# Interface edits in a minibinder against a Panagrellus redivivus NR LBD domain-containing protein

The target is an NR LBD domain-containing protein from Panagrellus redivivus.

Target sequence: MIDMSEAAIRDMYATEPVFGRHLDTLVNASLPMWYRTEELIRQIRGLGMTNEEQSIFLLLGMIEIITLLSSKPLITRLRVKPLRDTVFQSMRAYYLENFSSDCTGVRFGQLIMVLPLMNEIYNLFAEHRTLINLCNGITENYTPASLLKAFHSQQVHTNCFYR

Starting binder sequence: MKTKKEIKKEFLEILKDDDPRIVLKDMIDILYALGFGSEEMYNAKDVDDEEDLQKIADLILKNLGLKDE

Backbone model:
Amino acid sequence: MIDMSEAAIRDMYATEPVFGRHLDTLVNASLPMWYRTEELIRQIRGLGMTNEEQSIFLLLGMIEIITLLSSKPLITRLRVKPLRDTVFQSMRAYYLENFSSDCTGVRFGQLIMVLPLMNEIYNLFAEHRTLINLCNGITENYTPASLLKAFHSQQVHTNCFYR
Amino acid sequence: MKTKKEIKKEFLEILKDDDPRIVLKDMIDILYALGFGSEEMYNAKDVDDEEDLQKIADLILKNLGLKDE
């Protein structure tokens, strides 16, 4: 579990000296993104995805985002259709082998309903990445995901069990 | 039903364009940072490197329960 308080978020950005005089601007702009992301990821985690479902989720999420960002969405949708159809067939087979027939439809629907949440997280992160790059003139080395990963590694001791 | 080899070909065909590769990289980074996904997939992080891209495809397809043919 990661602490997403304002203080923890500020500490995450403060460990990067390159942000310098832009620290307050970046932290303040990032707070709605991190709060919304935590809310969305709690909903996604509540599903309890299996490894198979995570792979399905990644593929379907990627296909949807690629299509939405395309300048030619109808052409792109046709291009990705064979892969998308194969993922749906694999998903159906997985659920038939591993879940009761009464639960398969509900579980499928639950997985599909969280795809828009991943799209929202992606867009929030992409928007903030753009802001970081504009403020610092630095591109690929400082994204919201890379900051969280670096901070998460430093926070291993603070994520101890409450016992 | 298509084989892992056929699906991998379709996946890699989509990833010939730069924009889909950027989306894939960003999604892998986001998922890992939020506690999803595998260390192996995150460590194959250069989506412009053909070897890493093949490894990412293999890891994703491993979990889809498809036949190796």
């Amino acid at each position: 579990m990661i602490d997403m308080s304002e203080a923890a978020i500020r500490d995450m950005y403060a460990t990067e000296p390159v942000f310098g005089r832009h620290l307050d601007t970046l932290v303040n702009a990032s707070l709605p993104m991190w709060y919304r992301t935590e809310e969305l990821i709690r909903q996604i985690r509540g599903l309890g995805m299996t490894n198979e479902e995570q792979s399905i989720f990644l593929l379907l999420g990627m296909i949807e985002i690629i299509t939405l960002l395309s300048s030619k969405p109808l052409i792109t949708r046709l291009r990705v259709k064979p892969l998308r159809d194969t993922v749906f067939q694999s998903m159906r087979a997985y659920y038939l082998e591993n879940f009761s027939s009464d639960c398969t439809g509900v579980r499928f629907g639950q997985l599909i309903m969280v795809l828009p949440l991943m799209n929202e997280i992606y867009n929030l992160f992409a928007e903030h990445r753009t802001l970081i790059n504009l403020c610092n003139g630095i591109t690929e080395n400082y994204t919201p995901a890379s900051l969280l990963k670096a901070f998460h590694s430093q926070q291993v001791h603070t994520n101890c069990f409450y016992r | 039903m298509k084989t892992k080899k056929e699906i991998k070909k379709e996946f890699l065909e989509i990833l010939k364009d730069d924009d889909p590769r950027i989306v894939l990289k960003d999604m892998i980074d986001i998922l890992y940072a939020l506690g999803f996904g595998s260390e192996e997939m995150y460590n194959a992080k250069d989506v412009d490197d053909e070897e890493d891209l093949q490894k990412i495809a293999d890891l994703i397809l491993k979990n889809l329960g498809l036949k190796d043919e």

Every structure and binding outcome described here is a computational prediction, and none has been measured.

## 1. Mutant M27F

The binder edit M27F leaves the ranking essentially unchanged, so the starting design remains the baseline. M27, in the binder's second helix, lies against target residues L58, G61, M62, I65 and M118. Phenylalanine keeps these contacts except that with L58, and the binder's N63 loses its hydrogen bond to the target's S55. This largely nonpolar site appears to accept a ring in place of a flexible chain.

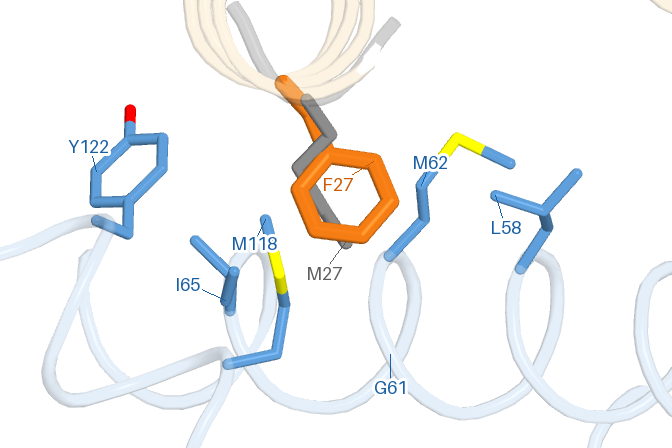
M27F among target residues L58, G61, M62, I65 and M118, with the old side chain gray, the new one orange and the target blue. Dashes in these pictures mark polar contacts in a single prediction; the text goes by what most predictions agree on, which may be fewer bonds.

## 2. Mutant V23L

V23L is predicted to destabilize the complex and is dropped. One helical turn before position 27, the binder's valine rests on the target's M62, I65 and I66. Leucine retains these partners and also reaches target Y122. The contacts show no obvious penalty, although the longer side chain may fit less comfortably in a space that valine already fills.

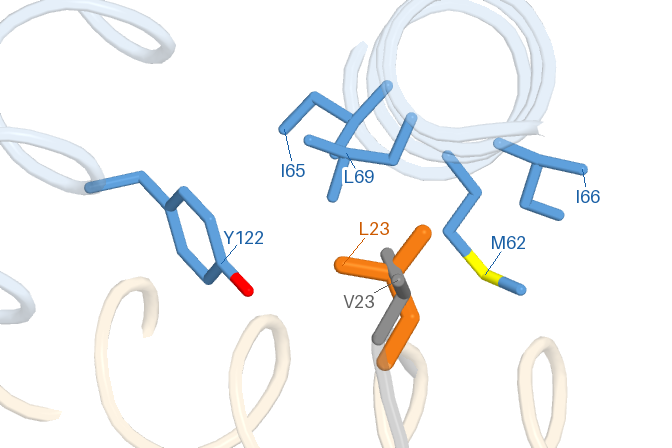
V23L with target residues M62, I65, I66 and Y122.

## 3. Mutant V23Y

V23Y also ranks lower than the baseline. Tyrosine keeps the target's M62 and I65, exchanges I66 for G61 and Y122, and forms a hydrogen bond to N119. The binder shifts on the target, and its I14 leaves target L83. Since both larger residues fare worse, position 23 probably has limited room, and valine stays.

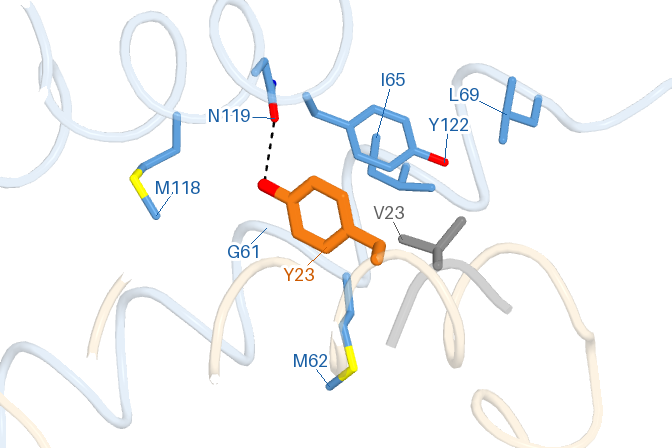
V23Y with target residues G61, M62, I65, N119 and Y122.

## 4. Mutant F11W/L31Q/Y42F

The combination F11W/L31Q/Y42F is expected to hurt binding and is discarded. In the binder's first helix, W11 covers the same target residues as phenylalanine: L59, M62 and L83. Q31 stays against target L58 and M118, but places a polar amide where leucine offered a hydrocarbon surface. F42, in the third helix, still touches target K149 but lacks the hydroxyl that bonded to it. Burying the amide is a plausible cost, though the three effects cannot be separated.

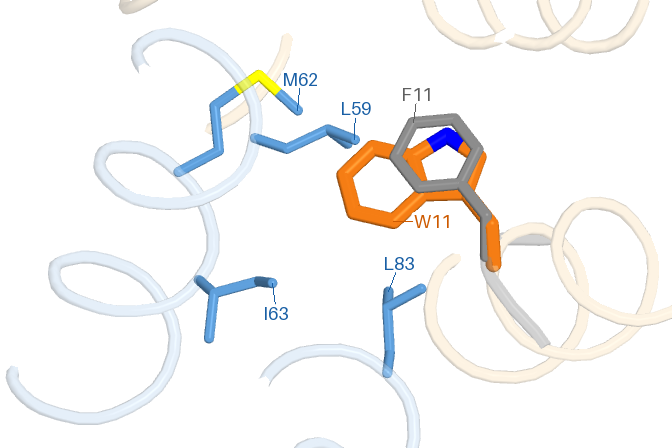
F11W with target residues L59, M62 and L83.

## 5. Mutant L34F/L64K

L34F/L64K is inferior by the score, and neither edit is kept. At the end of the second helix, F34 preserves leucine's contact with target I41 and its backbone hydrogen bond to R45, while adding T37 and L148. In the binder's C-terminal loop, L64 lies on target L59 and bonds through its backbone to S90; lysine gives up both and only grazes E52. Losing this anchor may outweigh any benefit from the ring.

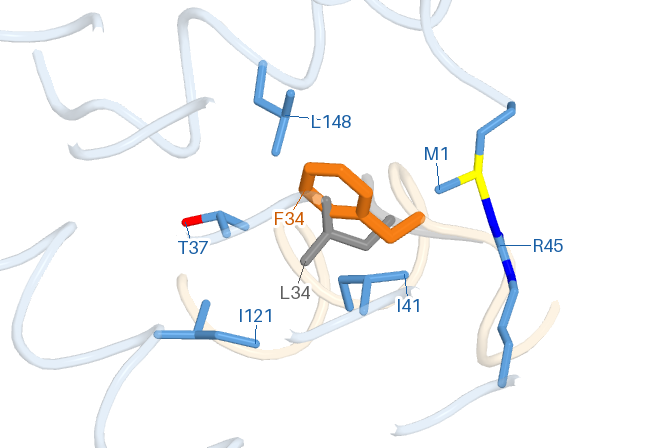
L34F with target residues T37, I41, R45 and L148.

## 6. Mutant Y32H/Y42L/L66A

With Y32H/Y42L/L66A, the ranking holds roughly level and the baseline stands. Both binder tyrosines originally contact target K149. H32 only brushes target H152, L42 has no persistent partner, and A66 loses leucine's marginal contact with target S90. Meanwhile, the binder's D29 forms a salt bridge with K149. Either the tyrosines contribute little or the new charge pair compensates for them.

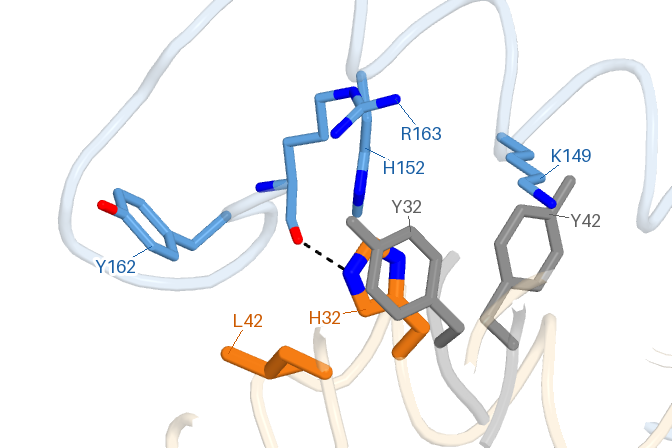
Y32H and Y42L near target residues K149 and H152.

## 7. Mutant F36V

F36V is expected neither to help nor to hurt appreciably, and is not adopted. In the loop after the binder's second helix, phenylalanine lies against target I44 and M49. The smaller valine leaves both and touches Q54 instead. An aromatic ring therefore seems dispensable here.

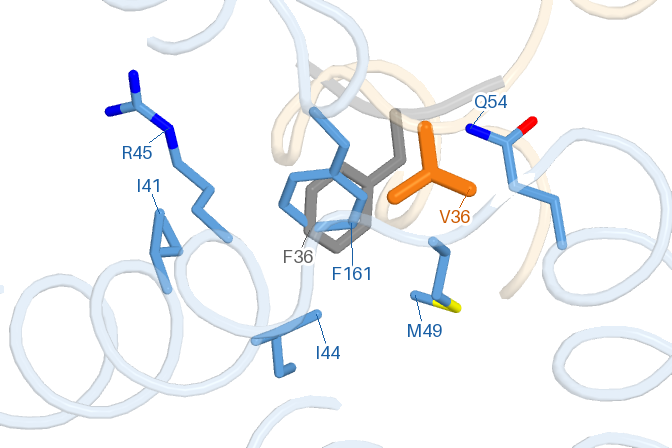
F36V with target residues I44, M49 and Q54.

## 8. Mutant M27V/A33W

M27V/A33W ranks about level with the baseline, which is retained. V27 keeps only M62 and M118 of methionine's target partners. Further along the same helix, tryptophan replaces alanine's contact with target A145 by a broad surface spanning M4, W34, T37, I41, F125 and L148. A gain at one site may offset a loss at the other, but both edits could also be neutral.

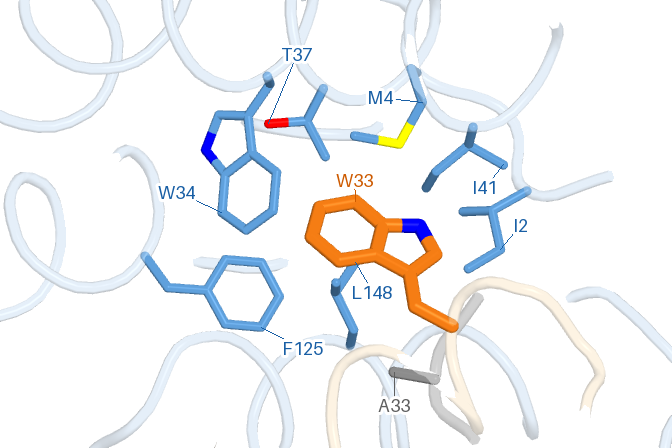
A33W with target residues M4, W34, T37, I41, F125 and L148.

## 9. Mutant I7L/F36M

I7L/F36M is predicted to stabilize the complex and becomes the baseline. In the first helix, L7 keeps isoleucine's contact with target T86 and adds L83, while the binder's K2 also settles against T86. M36 retains target M49 and trades I44 for Q54 and F57. Leucine generally suits a helix better than isoleucine, and flexible methionine can follow an uneven surface, so either edit could account for the gain.

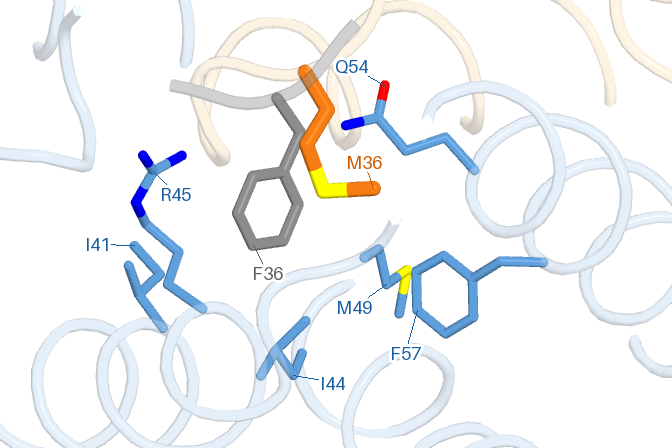
F36M with target residues I44, M49, Q54 and F57.

## 10. Mutant P20H

P20H ranks higher still and is carried forward. At the start of the second helix, proline and histidine both rest on target I66. The binder gains no new partner, and its D17 loses a salt bridge to target R79, so the contacts do not explain the improvement. Replacing the rigid proline might allow the end of the helix to settle differently.

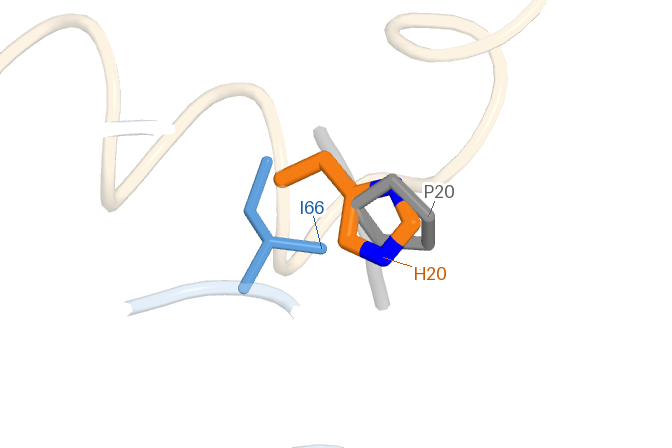
P20H beside target residue I66.

## 11. Mutant H20L/L24M

H20L/L24M is predicted to destabilize the complex severely, and the baseline is kept. Each position retains its target partner, I66 for L20 and M62 for M24. Nearby, however, the binder's V23 leaves target M62 for Y122, and its D26 loses a hydrogen bond to Y122. These movements suggest a disturbed seating of the second helix, which cannot be assigned to either edit alone.

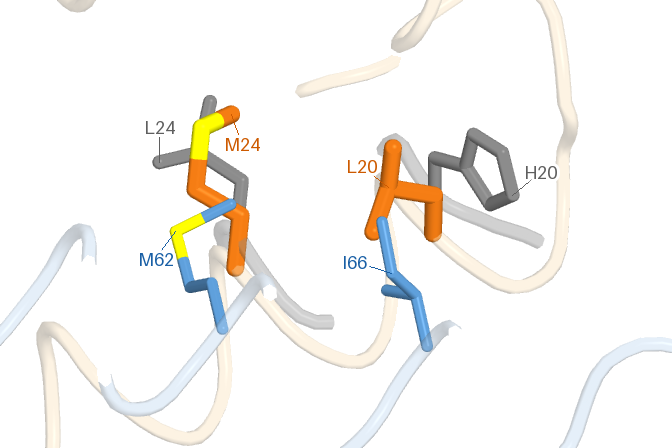
H20L and L24M with target residues M62 and I66.

## 12. Mutant D29E/L31M

D29E/L31M is superior by the score and replaces the baseline. Both edits lie in the second helix. In the preceding baseline, D29 touches target A145 and forms a salt bridge with K149; glutamate keeps only A145. M31 preserves leucine's contacts with target F57 and L58 and extends to Q54. Methionine may help by adding reach while staying nonpolar, and glutamate favors helices more than aspartate does, but their contributions are unresolved.

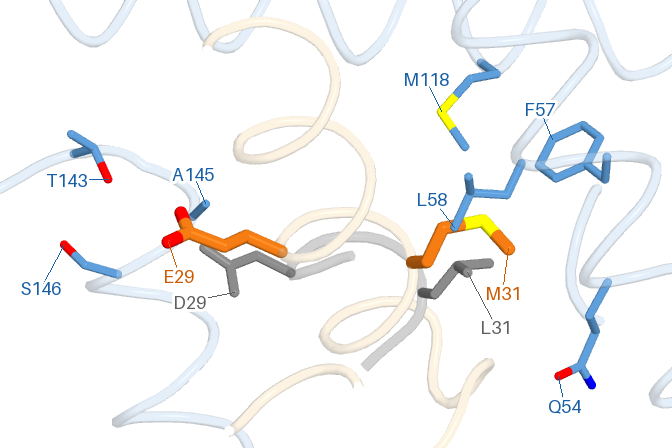
D29E and L31M with target residues Q54, F57, L58 and A145.

## 13. Mutant L24F

L24F is expected to hurt binding, so leucine remains. The binder's leucine lies on target M62, and phenylalanine adds L58 with no evident loss elsewhere. The contacts leave this result unexplained. Given that the mutant containing M24 also ranks lower, the shape of leucine may matter more than additional surface.

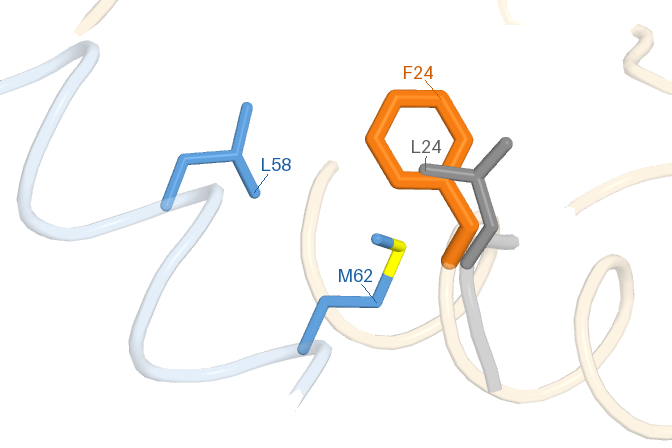
L24F with target residues L58 and M62.

## 14. Mutant E10R/I60W

E10R/I60W ranks far lower and is set aside. R10 touches target P82 as glutamate does, but reverses the charge in the vicinity of target R79. In the fourth helix, I60 lies on target L58 and L59. Tryptophan keeps L59 and hydrogen bonding with S55, but leaves L58 and presses against S55 and V87. Crowding by the indole or the charge reversal could be responsible.

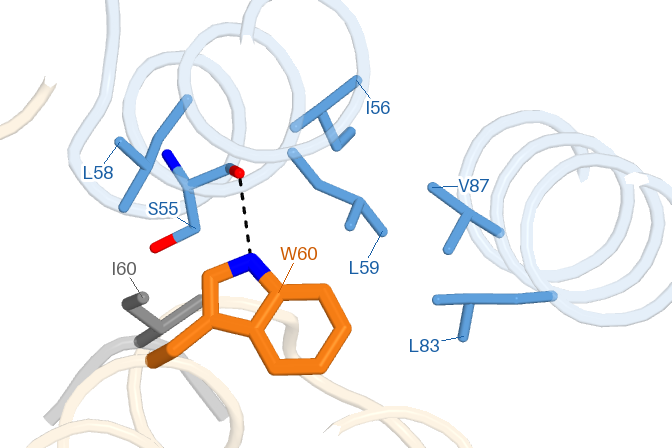
I60W with target residues S55, L58, L59 and V87.

## 15. Mutant L7A/M27Y/D48K

L7A/M27Y/D48K is expected to help binding, and all three edits enter the baseline. Y27 keeps target L58, G61, I65 and M118, releases M62, and gains F57 and Y122. A7 only skims target L83 and T86, which leucine contacts fully, while loop position 48 has no lasting target contact before or after. Elsewhere, the binder's E10 reaches target L83, its I28 meets L58, and its E29 bonds to T143.

The wider reach of tyrosine is an attractive explanation. However, no mutant isolates it, and phenylalanine at this position is neutral in the starting design.

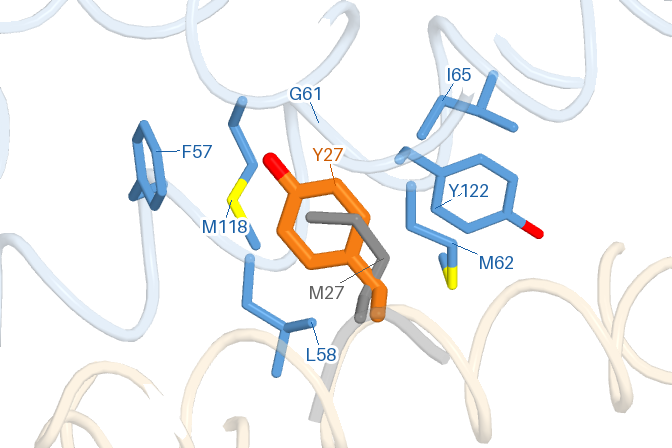
M27Y with target residues F57, L58, G61, I65, M118 and Y122.

## 16. Mutant L15S

L15S makes no clear difference to the ranking and is not retained. This first-helix leucine makes only glancing contact with target M62, and serine loses even that. The binder's E13 and D17 both form salt bridges with target R79, without a net predicted benefit. Position 15 appears peripheral to the interface.

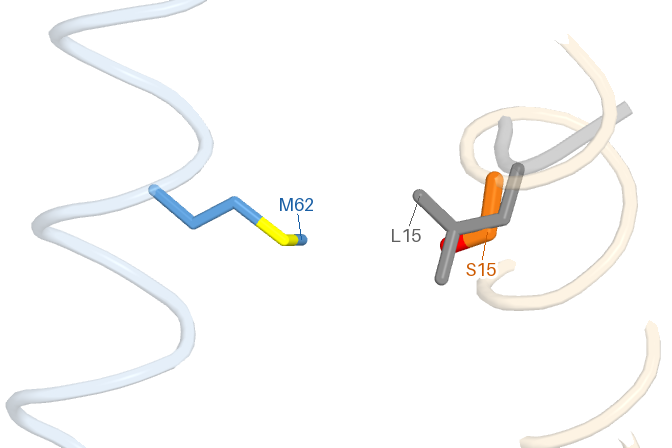
L15S near target residue M62.

## 17. Mutant E10D

E10D is comparable by the score, leaving the baseline in place. The binder's glutamate lies against target P82 and L83 and hydrogen-bonds to T86, whereas the shorter aspartate keeps only L83. Binder K2 also loses its bond to T86, while binder M1 gains contact with target Q89. With the negative charge preserved, these hydrogen bonds seem to matter little.

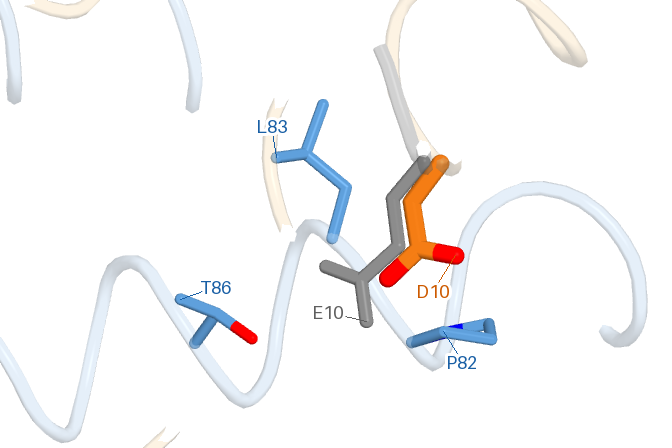
E10D with target residues P82, L83 and T86.

## What the predictions favor

The best design is the baseline established by mutant 15. It differs from the start by I7A/P20H/M27Y/D29E/L31M/F36M/D48K, ranks far higher, and has a confidently predicted interface.

Final binder sequence: MKTKKEAKKEFLEILKDDDHRIVLKDYIEIMYALGMGSEEMYNAKDVKDEEDLQKIADLILKNLGLKDE

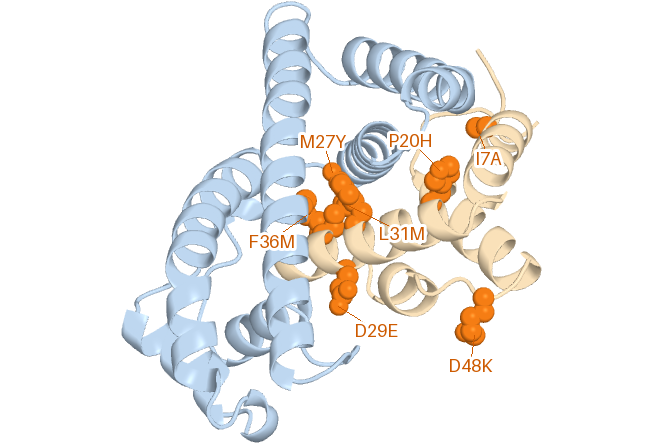
The final complex, with the target pale blue, the binder pale orange and side chains that differ from the start shown as orange spheres.

The predictions favor a binder that lays its second helix along the target's mostly nonpolar surface formed by F57, L58, M62, I65, I66, M118, Y122 and F125. On that helix, they favor histidine at 20, the only improving edit tested alone, a compact valine at 23 and leucine at 24. Position 27 accommodates an aromatic ring and 31 a flexible nonpolar chain, with tyrosine and methionine each appearing in an improved combination. Binder I30 and L34 extend this hydrophobic face, and D26 pairs with target R129.

Around this core, binder F11 and I14 cover the target patch of L59, M62, V80 and L83, while I60 and L64 supply aliphatic contacts around target L59. Binder M36 lies against target I44, M49 and Q54. Positions 7, 15, 32, 42 and 66 appear more tolerant.

The predictions argue against enlarging positions 23 and 24, and most strongly against the combinations H20L/L24M and E10R/I60W. Polar replacements at 31 and 64 also warrant caution, although each is tested only alongside other edits. Overall, the shape of the nonpolar fit appears to matter more than added contacts or individual salt bridges.